Biochemist: The target is a STAS domain-containing protein: MSIEKDEFGEIIAIETNEYQIVRDFTNATISLQGKLRLKSVKEYNPIVEMFDQLIDQEPPVVMLNLRDLRFINSSGINVLSKFLLKVQRKNASQLTVQVSEQYAWQKKVLKSLKRIMPELQLEWDNGA

The starting antibody Fv, numbered sequentially along each chain, is: VH: DVQLKQSGPGLVQPSQSLSITCTVSGFSLTSYDVHWVRQSPGKGLEWLGVIDISGGTNYNAAFISRLTISKDNSKSQVFFKMNSLQANDTGIYYCGREGRDNALAYWGQGTSVTVSS VL: DIQMTQTTSSLSASLGDRVTISCRASQDIENYLNWYQQKPDGTVKLLIYYTDNLESGVPSRFSGSGSGTDYSLTISNLEQEDIATYFCQQTYDYPFTFGGGTKLEIK

Structure prediction before any mutation:
């Protein structure tokens, strides 16, 4: 695991063999790619820290890009769900999730999340 | 068209190494993971390992001490090497391209391997 | 390792029948369950991915269902070309284990 931080100590990238998470503070976007299959809550702590750092800045738009996230387990879904709920409850940012029709897990999981969070904005690709 | 074509020897002496080359077409090895699976009479289908788009590997722990998977993206080739073959390694070895949700959407034709007694 | 069990190793059915093949995982695999068809000539084809998603080009008489540890493949209106061995596979955690297979024969 490799964790990259900016000059202020904020996490800007997390890289492993199986997944990469990159934060763009200028766009208020967190992009996830690869396969997120971490087994313990402790392993998710750097990811939660990155999410909380973005939320605390209260940008006008928060964007979560999942288009290249090919796998997630229930622990990862829980982390994403908590992040989305925190953004919604803080009510300081518009929230958009960028998704892909290529991955069946995204359609099923996000459909369920949309029922809990009806105002969740989903930005689908063309399935390419 | 997506194709995976396999080469390699069919008859192997005990304790020798097995080498198989999977030559791919219709897709880039920088865009899709390639897996290896074998089929044997005694154990059915067994997942052996994967090489991902970045060249990272994950191996079935039962084989990790004697299995190496590598690739050459520019030649569109994936290489499978397994050392110290024994009779129970007899079977058909497949390479396969990962599709949606980690499923193997495309399979090679298979390489039949017999380890003589 | 996650064990995948197909309790029925062989199944005989008539043309036009509806057959169901079961697969059980030793733990929750969160819908990461695929189905493959292996024809008598040895060729292997993906049928269903992520429990119930039909692969492109696969006839709609194939369907998948299940959740948690219990999964099923259903073939409606059985045809001669469906003579094959059917395997489930989990892709939830390494190693990506397969079931033992169910051989389908036409009686």
């Amino acid at each position: 695991m490799s964790i990259e931080k900016d000059e202020f100590g904020e996490i800007i990238a997390i890289e492993t063999n199986e997944y990469q998470i990159v934060r763009d503070f200028t766009n208020a976007t967190i992009s996830l790619q690869g396969k997120l299959r971490l087994k313990s809550v402790k392993e998710y702590n750097p990811i939660v820290e990155m999410f909380d750092q973005l939320i605390d800045q209260e940008p006008p738009v928060v964007m979560l890009n999942l288009r290249d996230l090919r796998f997630i387990n229930s622990s990862g879904i829980n982390v994403l769900s908590k992040f989305l709920l925190k953004v919604q409850r803080k009510n300081a940012s518009q929230l958009t999730v960028q998704v892909s029709e290529q991955y069946a897990w995204q359609k099923k999981v996000l459909k369920s999340l949309k029922r809990i969070m009806p105002e969740l904005q989903l930005e689908w690709d063309n399935g390419a | 068209d997506v194709q995976l074509k396999q080469s390699g020897p069919g008859l192997v002496q005990p304790s020798q190494s097995l080498s198989i080359t999977c030559t791919v077409s219709g897709f880039s090895l920088t865009s899709y993971d390639v897996h290896w699976v074998r089929q044997s009479p005694g154990k059915g289908l067994e997942w052996l390992g994967v090489i991902d788009i970045s060249g990272g590997t994950n191996y079935n722990a039962a084989f990790i001490s004697r299995l190496t998977i590598s690739k050459d993206n520019s030649k569109s080739q994936v290489f499978f090497k397994m050392n110290s073959l024994q009779a129970n390694d007899t079977g058909i070895y497949y390479c396969g391209r990962e599709g949606r949700d980690n499923a193997l959407a495309y399979w090679g034709q298979g390489t039949s391997v017999t380890v003589s007694s | 390792d996650i064990q995948m069990t197909q309790t029925t190793s062989s199944l005989s059915a008539s043309l036009g029948d509806r057959v169901t093949i079961s697969c059980r995982a030793s733990q929750d695999i969160e819908n990461y369950l695929n189905w493959y068809q292996q024809k008598p000539d040895g060729t292997v084809k993906l049928l269903i991915y992520y429990t119930d998603n039909l692969e492109s080009g696969v006839p709609s008489r194939f369907s998948g269902s299940g959740s948690g540890t219990d999964y099923s493949l259903t073939i409606s209106n059985l045809e001669q070309e469906d003579i094959a061995t059917y395997f489930c596979q989990q892709t939830y955690d390494y190693p990506f284990t397969f079931g033992g297979g169910t051989k389908l024969e036409i009686k």

All structures and binding outcomes here are computed predictions, not measurements.

Any binding penalty from the light-chain swap L:Tyr49→Ile?

Structural biologist: Yes, a predicted penalty. Either side chain at this framework position only grazes target Ala104. Elsewhere, heavy-chain H:Asp101 loses contact with target Tyr103 and Trp105, and L:Tyr94 loses its hydrogen bond to target Arg37. New contacts with target Gln102 and Lys108 apparently don't compensate. The starting design remains the incumbent.

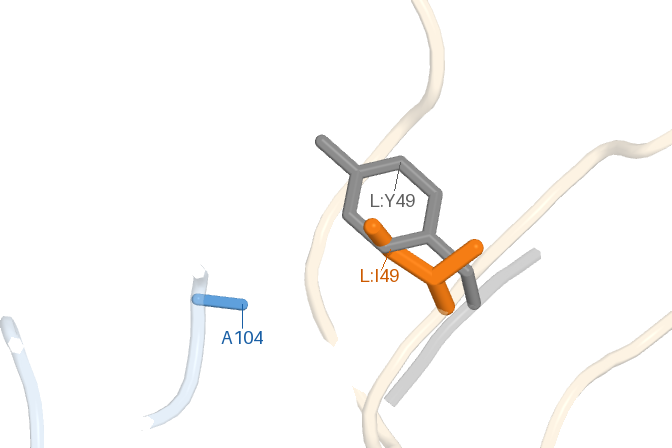
L:Tyr49→Ile beside target Ala104, with the old side chain gray, the new one orange and the target blue. Here and below, any dashes link polar atoms that lie close in one sampled model; the text goes by what most predictions agree on, which may be fewer bonds.

Biochemist: Does L:Tyr50→Thr/L:Tyr94→Ile tighten or loosen the modelled complex?

Structural biologist: It loosens it greatly, leaving no reliable pose. In the incumbent, L:Tyr50 in CDR-L2 lies against target Ala104, Trp105 and Lys108, while L:Tyr94 in CDR-L3 hydrogen-bonds to target Glu18 and Arg37. Shorter, branched side chains probably can't reach as far, though either swap could be responsible.

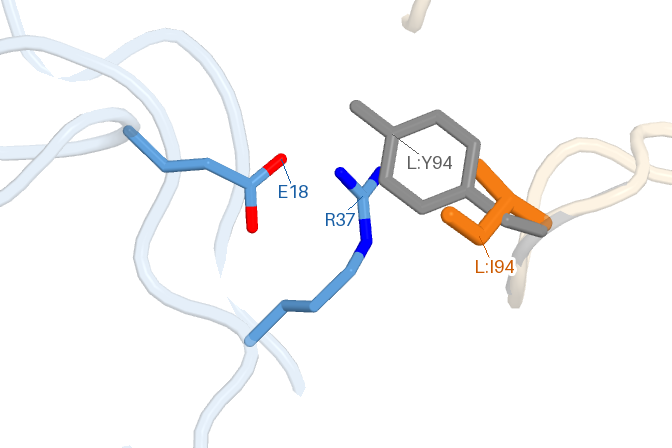
L:Tyr94→Ile, overlaid on the incumbent's pose, with target Glu18 and Arg37.

Biochemist: Does L:Tyr49→His undermine what the incumbent does well?

Structural biologist: No, predicted binding keeps pace, though the swap isn't adopted. Histidine also just brushes target Ala104. H:Asp101 loses the same contacts as with isoleucine, so those losses alone hardly explain that penalty. Perhaps a flat ring suits this position.

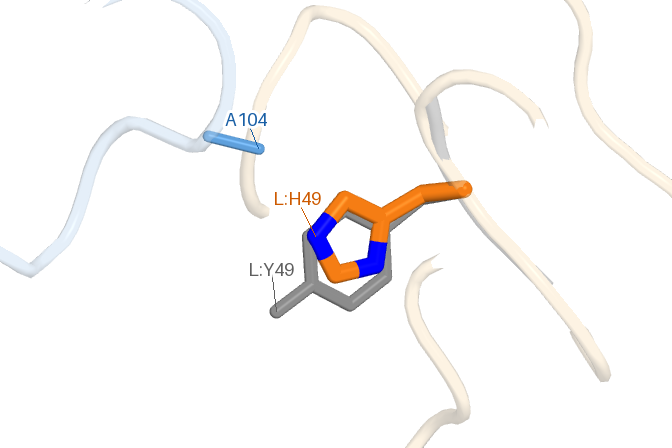
L:Tyr49→His beside target Ala104.

Biochemist: Would L:Glu30→Gln/L:Tyr32→Met, in CDR-L1, bind better or worse than the incumbent?

Structural biologist: Far worse, by prediction, and the antibody can't be placed with confidence. L:Glu30 normally hydrogen-bonds to target Ser74, while L:Tyr32 rests on target Phe71 and bonds to the Ile72 backbone. Losing the charge, the ring or both may be the cause.

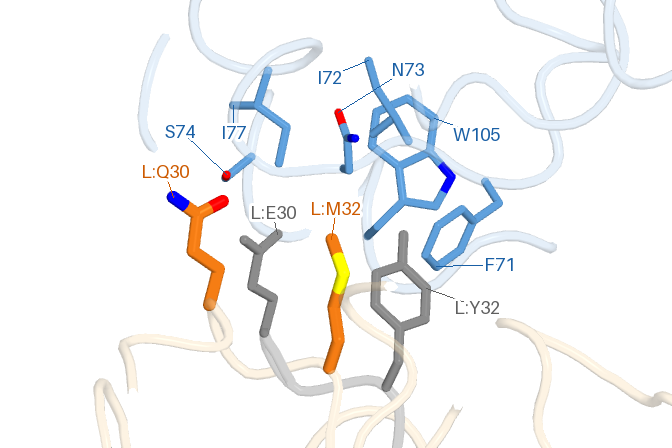
L:Glu30→Gln/L:Tyr32→Met with target Phe71, Ile72, Asn73 and Ser74.

Biochemist: Does binding get worse or better with H:Asp101→Ser/L:Asp93→Pro?

Structural biologist: Much worse, the model predicts, with no dependable pose. H:Asp101 in CDR-H3 hydrogen-bonds to the backbone of target Ala104 and Trp105, and L:Asp93 in CDR-L3 pairs with target Lys39. The variant removes both carboxylates, and proline may also distort its loop.

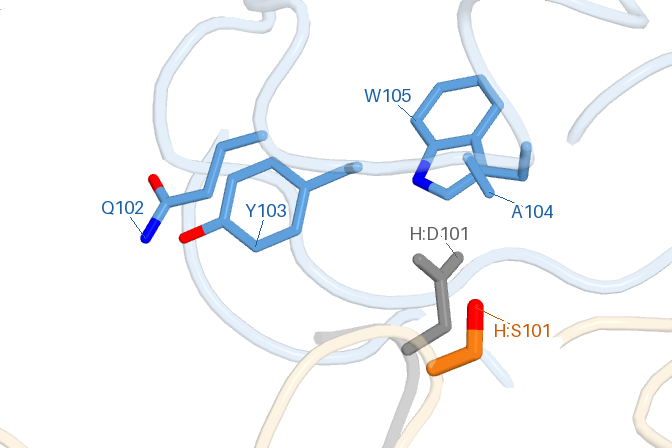
H:Asp101→Ser with target Tyr103, Ala104 and Trp105.

Biochemist: Any penalty from L:Tyr32→Pro alone?

Structural biologist: Yes, a large predicted one, and no convincing complex forms. Proline offers neither an aromatic face for target Phe71 nor a hydrogen-bond donor for target Ile72, and it may bend CDR-L1 too.

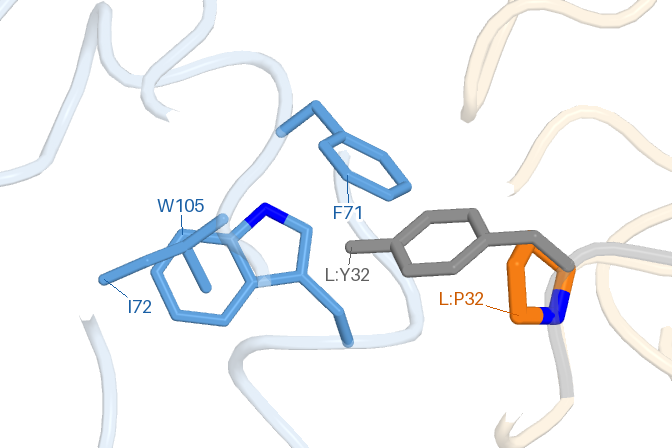
L:Tyr32→Pro with target Phe71, Ile72 and Trp105.

Biochemist: In the model, does H:Asp33→Phe/L:Asp93→Asn tighten or loosen the complex?

Structural biologist: It loosens it sharply, and the pose becomes uncertain. H:Asp33 in CDR-H1 forms salt bridges with target Lys35 and Arg70, as L:Asp93 does with target Lys39. Neutral replacements presumably suit this basic surface poorly, but their effects can't be separated.

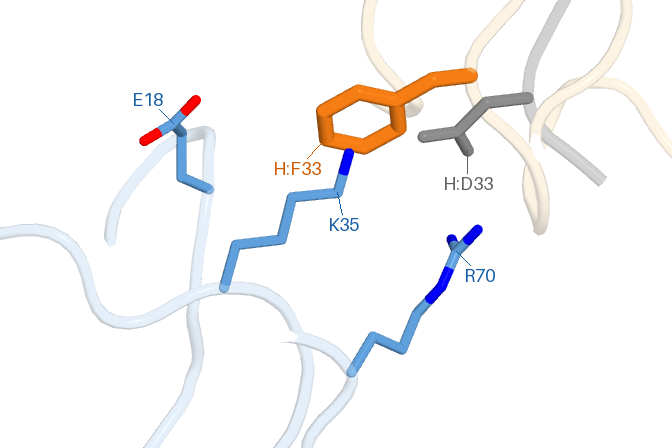
H:Asp33→Phe with target Glu18, Lys35 and Arg70.

Biochemist: Does L:Tyr50→Ile/L:Asp93→Gly undermine the incumbent's binding?

Structural biologist: Yes, severely in the prediction, which offers no trustworthy pose. The ring against target Ala104, Trp105 and Lys108 goes, along with the charge facing target Lys39. Either loss could matter.

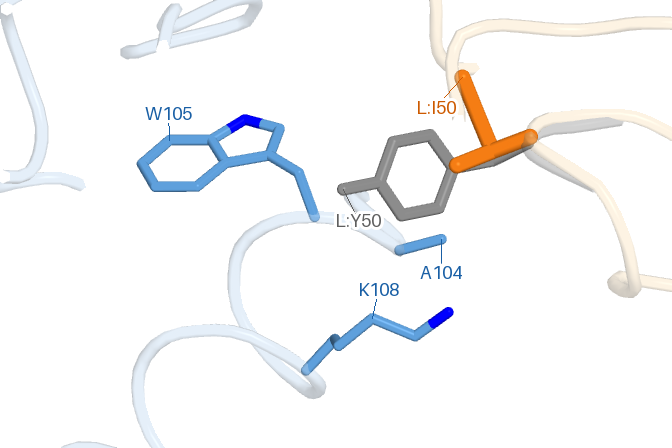
L:Tyr50→Ile, overlaid on the incumbent's pose, with target Ala104, Trp105 and Lys108.

Biochemist: Would L:Tyr49→Ser/L:Tyr94→Phe bind better or worse?

Structural biologist: Worse, as modelled. Serine makes no lasting contact. Phenylalanine, lacking the hydroxyl, loses the hydrogen bonds to target Glu18 and Arg37 and only skims Glu18. H:Asp101 also loses its hold on target Tyr103 and Ala104, although contacts appear at target Gln102 and Lys108. The hydroxyl looks useful, but this pair doesn't isolate it.

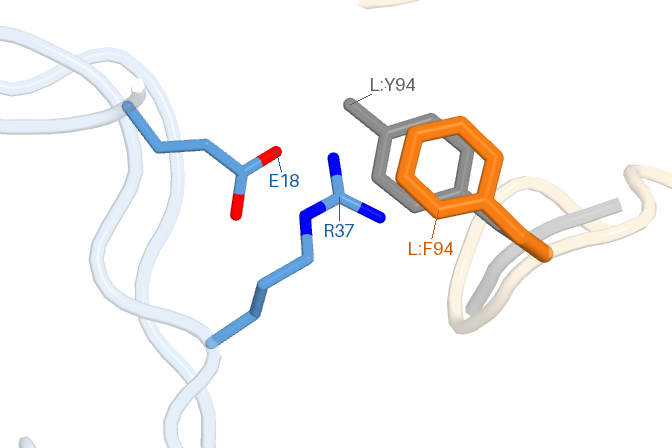
L:Tyr94→Phe with target Glu18 and Arg37.

Biochemist: Is binding worse or better with H:Asp101→His?

Structural biologist: It is expected to be far worse. Histidine still nestles against target Tyr103, Ala104 and Trp105 and bonds to the Ala104 backbone. The Trp105 backbone bond goes, as does L:Tyr94's bond to target Arg37. I infer that a compact carboxylate better suits the backbone amides where this target helix begins.

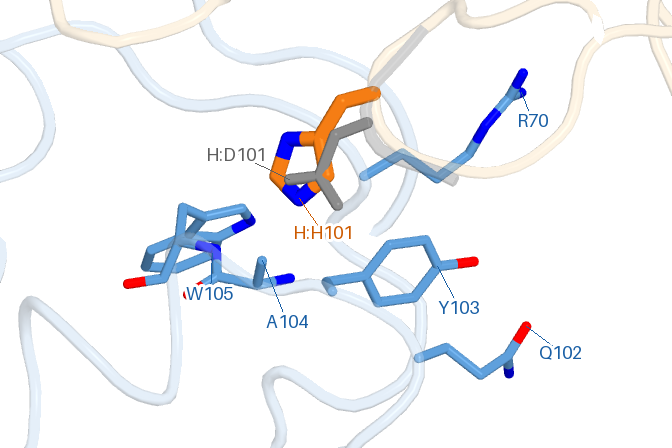
H:Asp101→His with target Tyr103, Ala104 and Trp105.

Biochemist: Any binding penalty from H:Ser54→Arg/L:Asn31→Asp?

Structural biologist: None; it's a predicted bonus, and this becomes the incumbent. In CDR-H2, where serine had no stable contact, H:Arg54 makes a salt bridge with target Glu15 and a hydrogen bond to target Gln20. In CDR-L1, L:Asp31 turns a glancing contact with target Lys108 into a salt bridge. Both add complementary charge, so either may contribute.

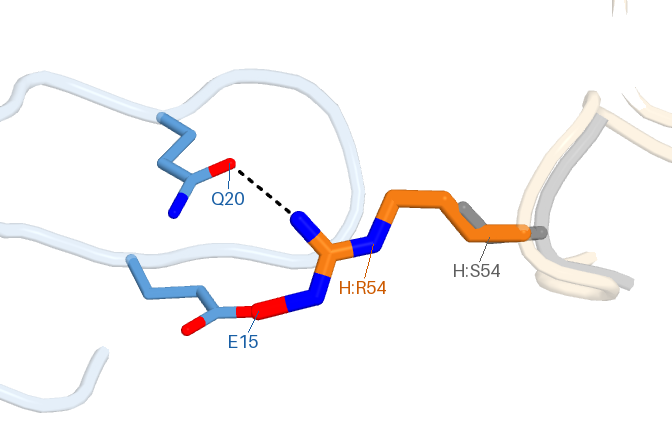
H:Ser54→Arg with target Glu15 and Gln20.

Biochemist: Does L:Tyr32→Leu/L:Phe96→Leu tighten or loosen that modelled complex?

Structural biologist: It loosens it greatly. L:Leu32 still touches target Phe71 but can't hydrogen-bond to target Ile72. In CDR-L3, L:Leu96 loses the contact that phenylalanine made with target Arg37, and L:Tyr94 lets go of target Glu18. Extra bonds to target Lys108 apparently can't make up for that.

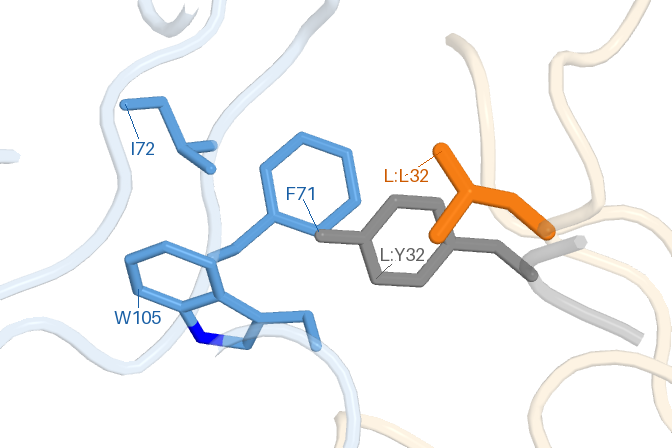
L:Tyr32→Leu with target Phe71, Ile72 and Trp105.

Biochemist: Does L:Asp31→Gly/L:Tyr92→Asp undermine the incumbent?

Structural biologist: Yes, predicted binding falls steeply, with no settled pose. Glycine gives up the salt bridge to target Lys108. L:Tyr92 in CDR-L3 leans on target Asn73 and bonds through its own backbone to target Arg37. Aspartate could in principle keep that bond, so the lost ring or salt bridge seems the likelier cause.

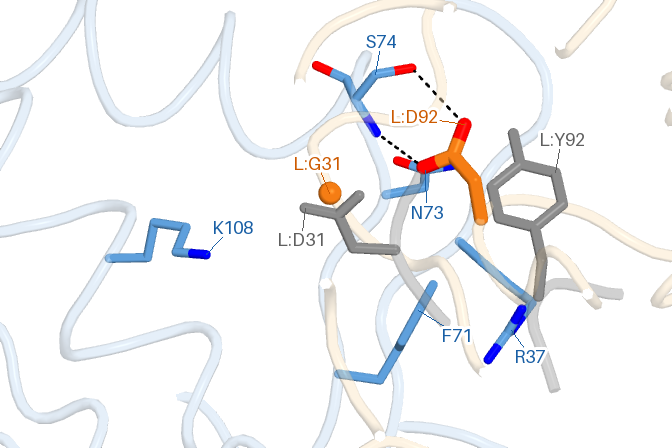
L:Asp31→Gly/L:Tyr92→Asp with target Arg37, Asn73 and Lys108.

Biochemist: Would H:Arg54→Ser/L:Glu30→Asp bind better or worse?

Structural biologist: Far worse, by computation. Returning to serine drops the contacts with target Glu15 and Gln20. The shorter L:Asp30 keeps its hydrogen bonds to target Ser74 but no longer lies against target Asn73. Reach may matter at both positions.

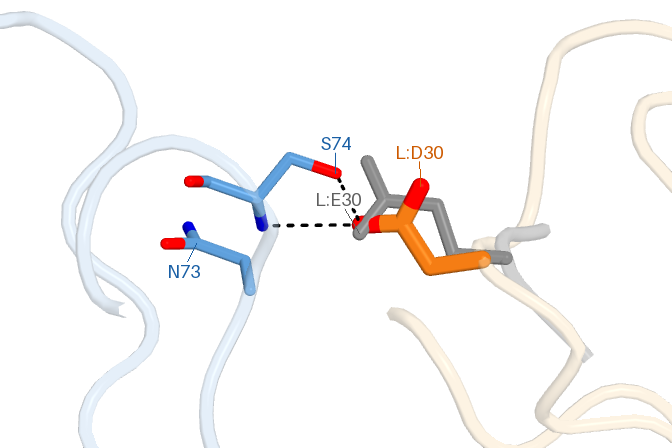
L:Glu30→Asp with target Asn73 and Ser74.

Biochemist: Does binding get worse or better with L:Tyr32→Trp?

Structural biologist: Better, the model predicts, so the swap joins the incumbent. Tryptophan keeps the contact with target Phe71 and the bond to the Ile72 backbone, while trading packing against Ile72 for target Trp105. L:Asn53 also settles against target Ala104. Unlike methionine, proline or leucine, it combines an aromatic face with a hydrogen-bond donor, and its larger ring probably fills the site better than tyrosine's.

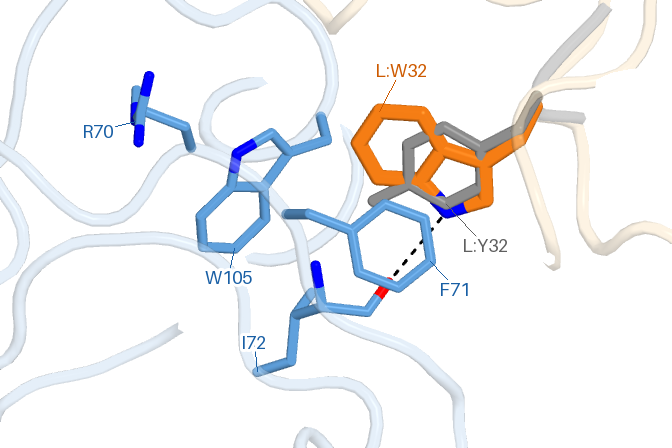
L:Tyr32→Trp with target Phe71, Ile72 and Trp105.

Biochemist: Any penalty from H:Asp52→Asn/H:Ile53→Leu, in CDR-H2?

Structural biologist: None; predicted binding improves, and both swaps are kept. H:Asn52 hydrogen-bonds to the backbone of target Asn17, a residue aspartate only brushed, perhaps because the amide can act as a donor. H:Leu53 just reaches target Arg70, where isoleucine had no consistent contact. Elsewhere, H:Asn102 bonds to that arginine's backbone, and L:Glu30 and L:Tyr92 regain contact with target Asn73. Neither swap can take sole credit.

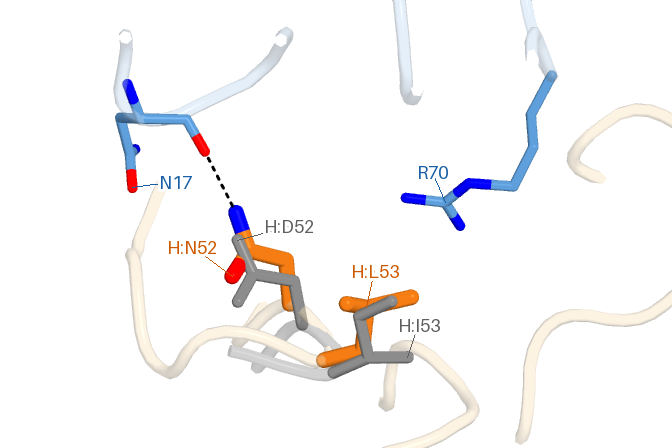
H:Asp52→Asn/H:Ile53→Leu with target Asn17 and Arg70.

Biochemist: Which design is best overall?

Structural biologist: This one, carrying H:Asp52→Asn/H:Ile53→Leu/H:Ser54→Arg/L:Asn31→Asp/L:Tyr32→Trp. Its interface is confidently modelled, and it is predicted to bind far better than the start: VH: DVQLKQSGPGLVQPSQSLSITCTVSGFSLTSYDVHWVRQSPGKGLEWLGVINLRGGTNYNAAFISRLTISKDNSKSQVFFKMNSLQANDTGIYYCGREGRDNALAYWGQGTSVTVSS VL: DIQMTQTTSSLSASLGDRVTISCRASQDIEDWLNWYQQKPDGTVKLLIYYTDNLESGVPSRFSGSGSGTDYSLTISNLEQEDIATYFCQQTYDYPFTFGGGTKLEIK

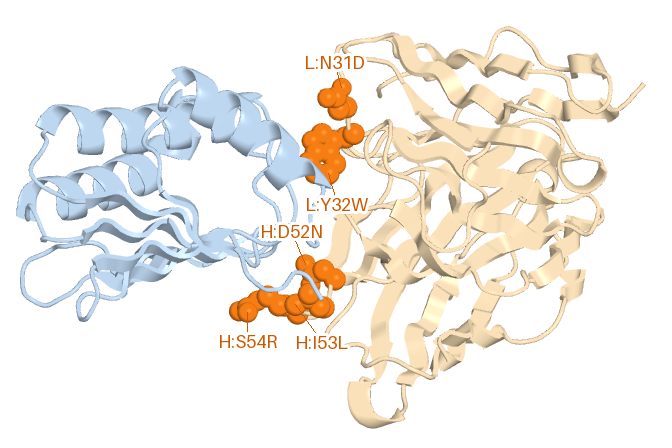
The final complex, with the target pale blue, the binder pale orange and the changed side chains as orange spheres.

Biochemist: What does this target want from a binder?

Structural biologist: The predictions favor acids facing its basic residues: H:Asp33 and H:Glu98 for target Lys35 and Arg70, L:Asp93 for Lys39, and L:Asp31 for Lys108. H:Arg54 supplies the opposite charge for target Glu15.

They also favor hydrogen bonds to the target's backbone, from H:Asp101 to Ala104 and Trp105, L:Glu30 to Ser74, and H:Asn52 to Asn17. Light-chain aromatics provide much of the packing: L:Trp32 with its broad ring and donor, supported by L:Tyr50, L:Tyr92, L:Tyr94 and L:Phe96.

They disfavor neutralizing the salt-bridging acids, replacing those rings with smaller or aliphatic side chains, and putting proline at contact positions. The evidence is clearest for L:Trp32 and H:Asp101, since most other positions change only in pairs.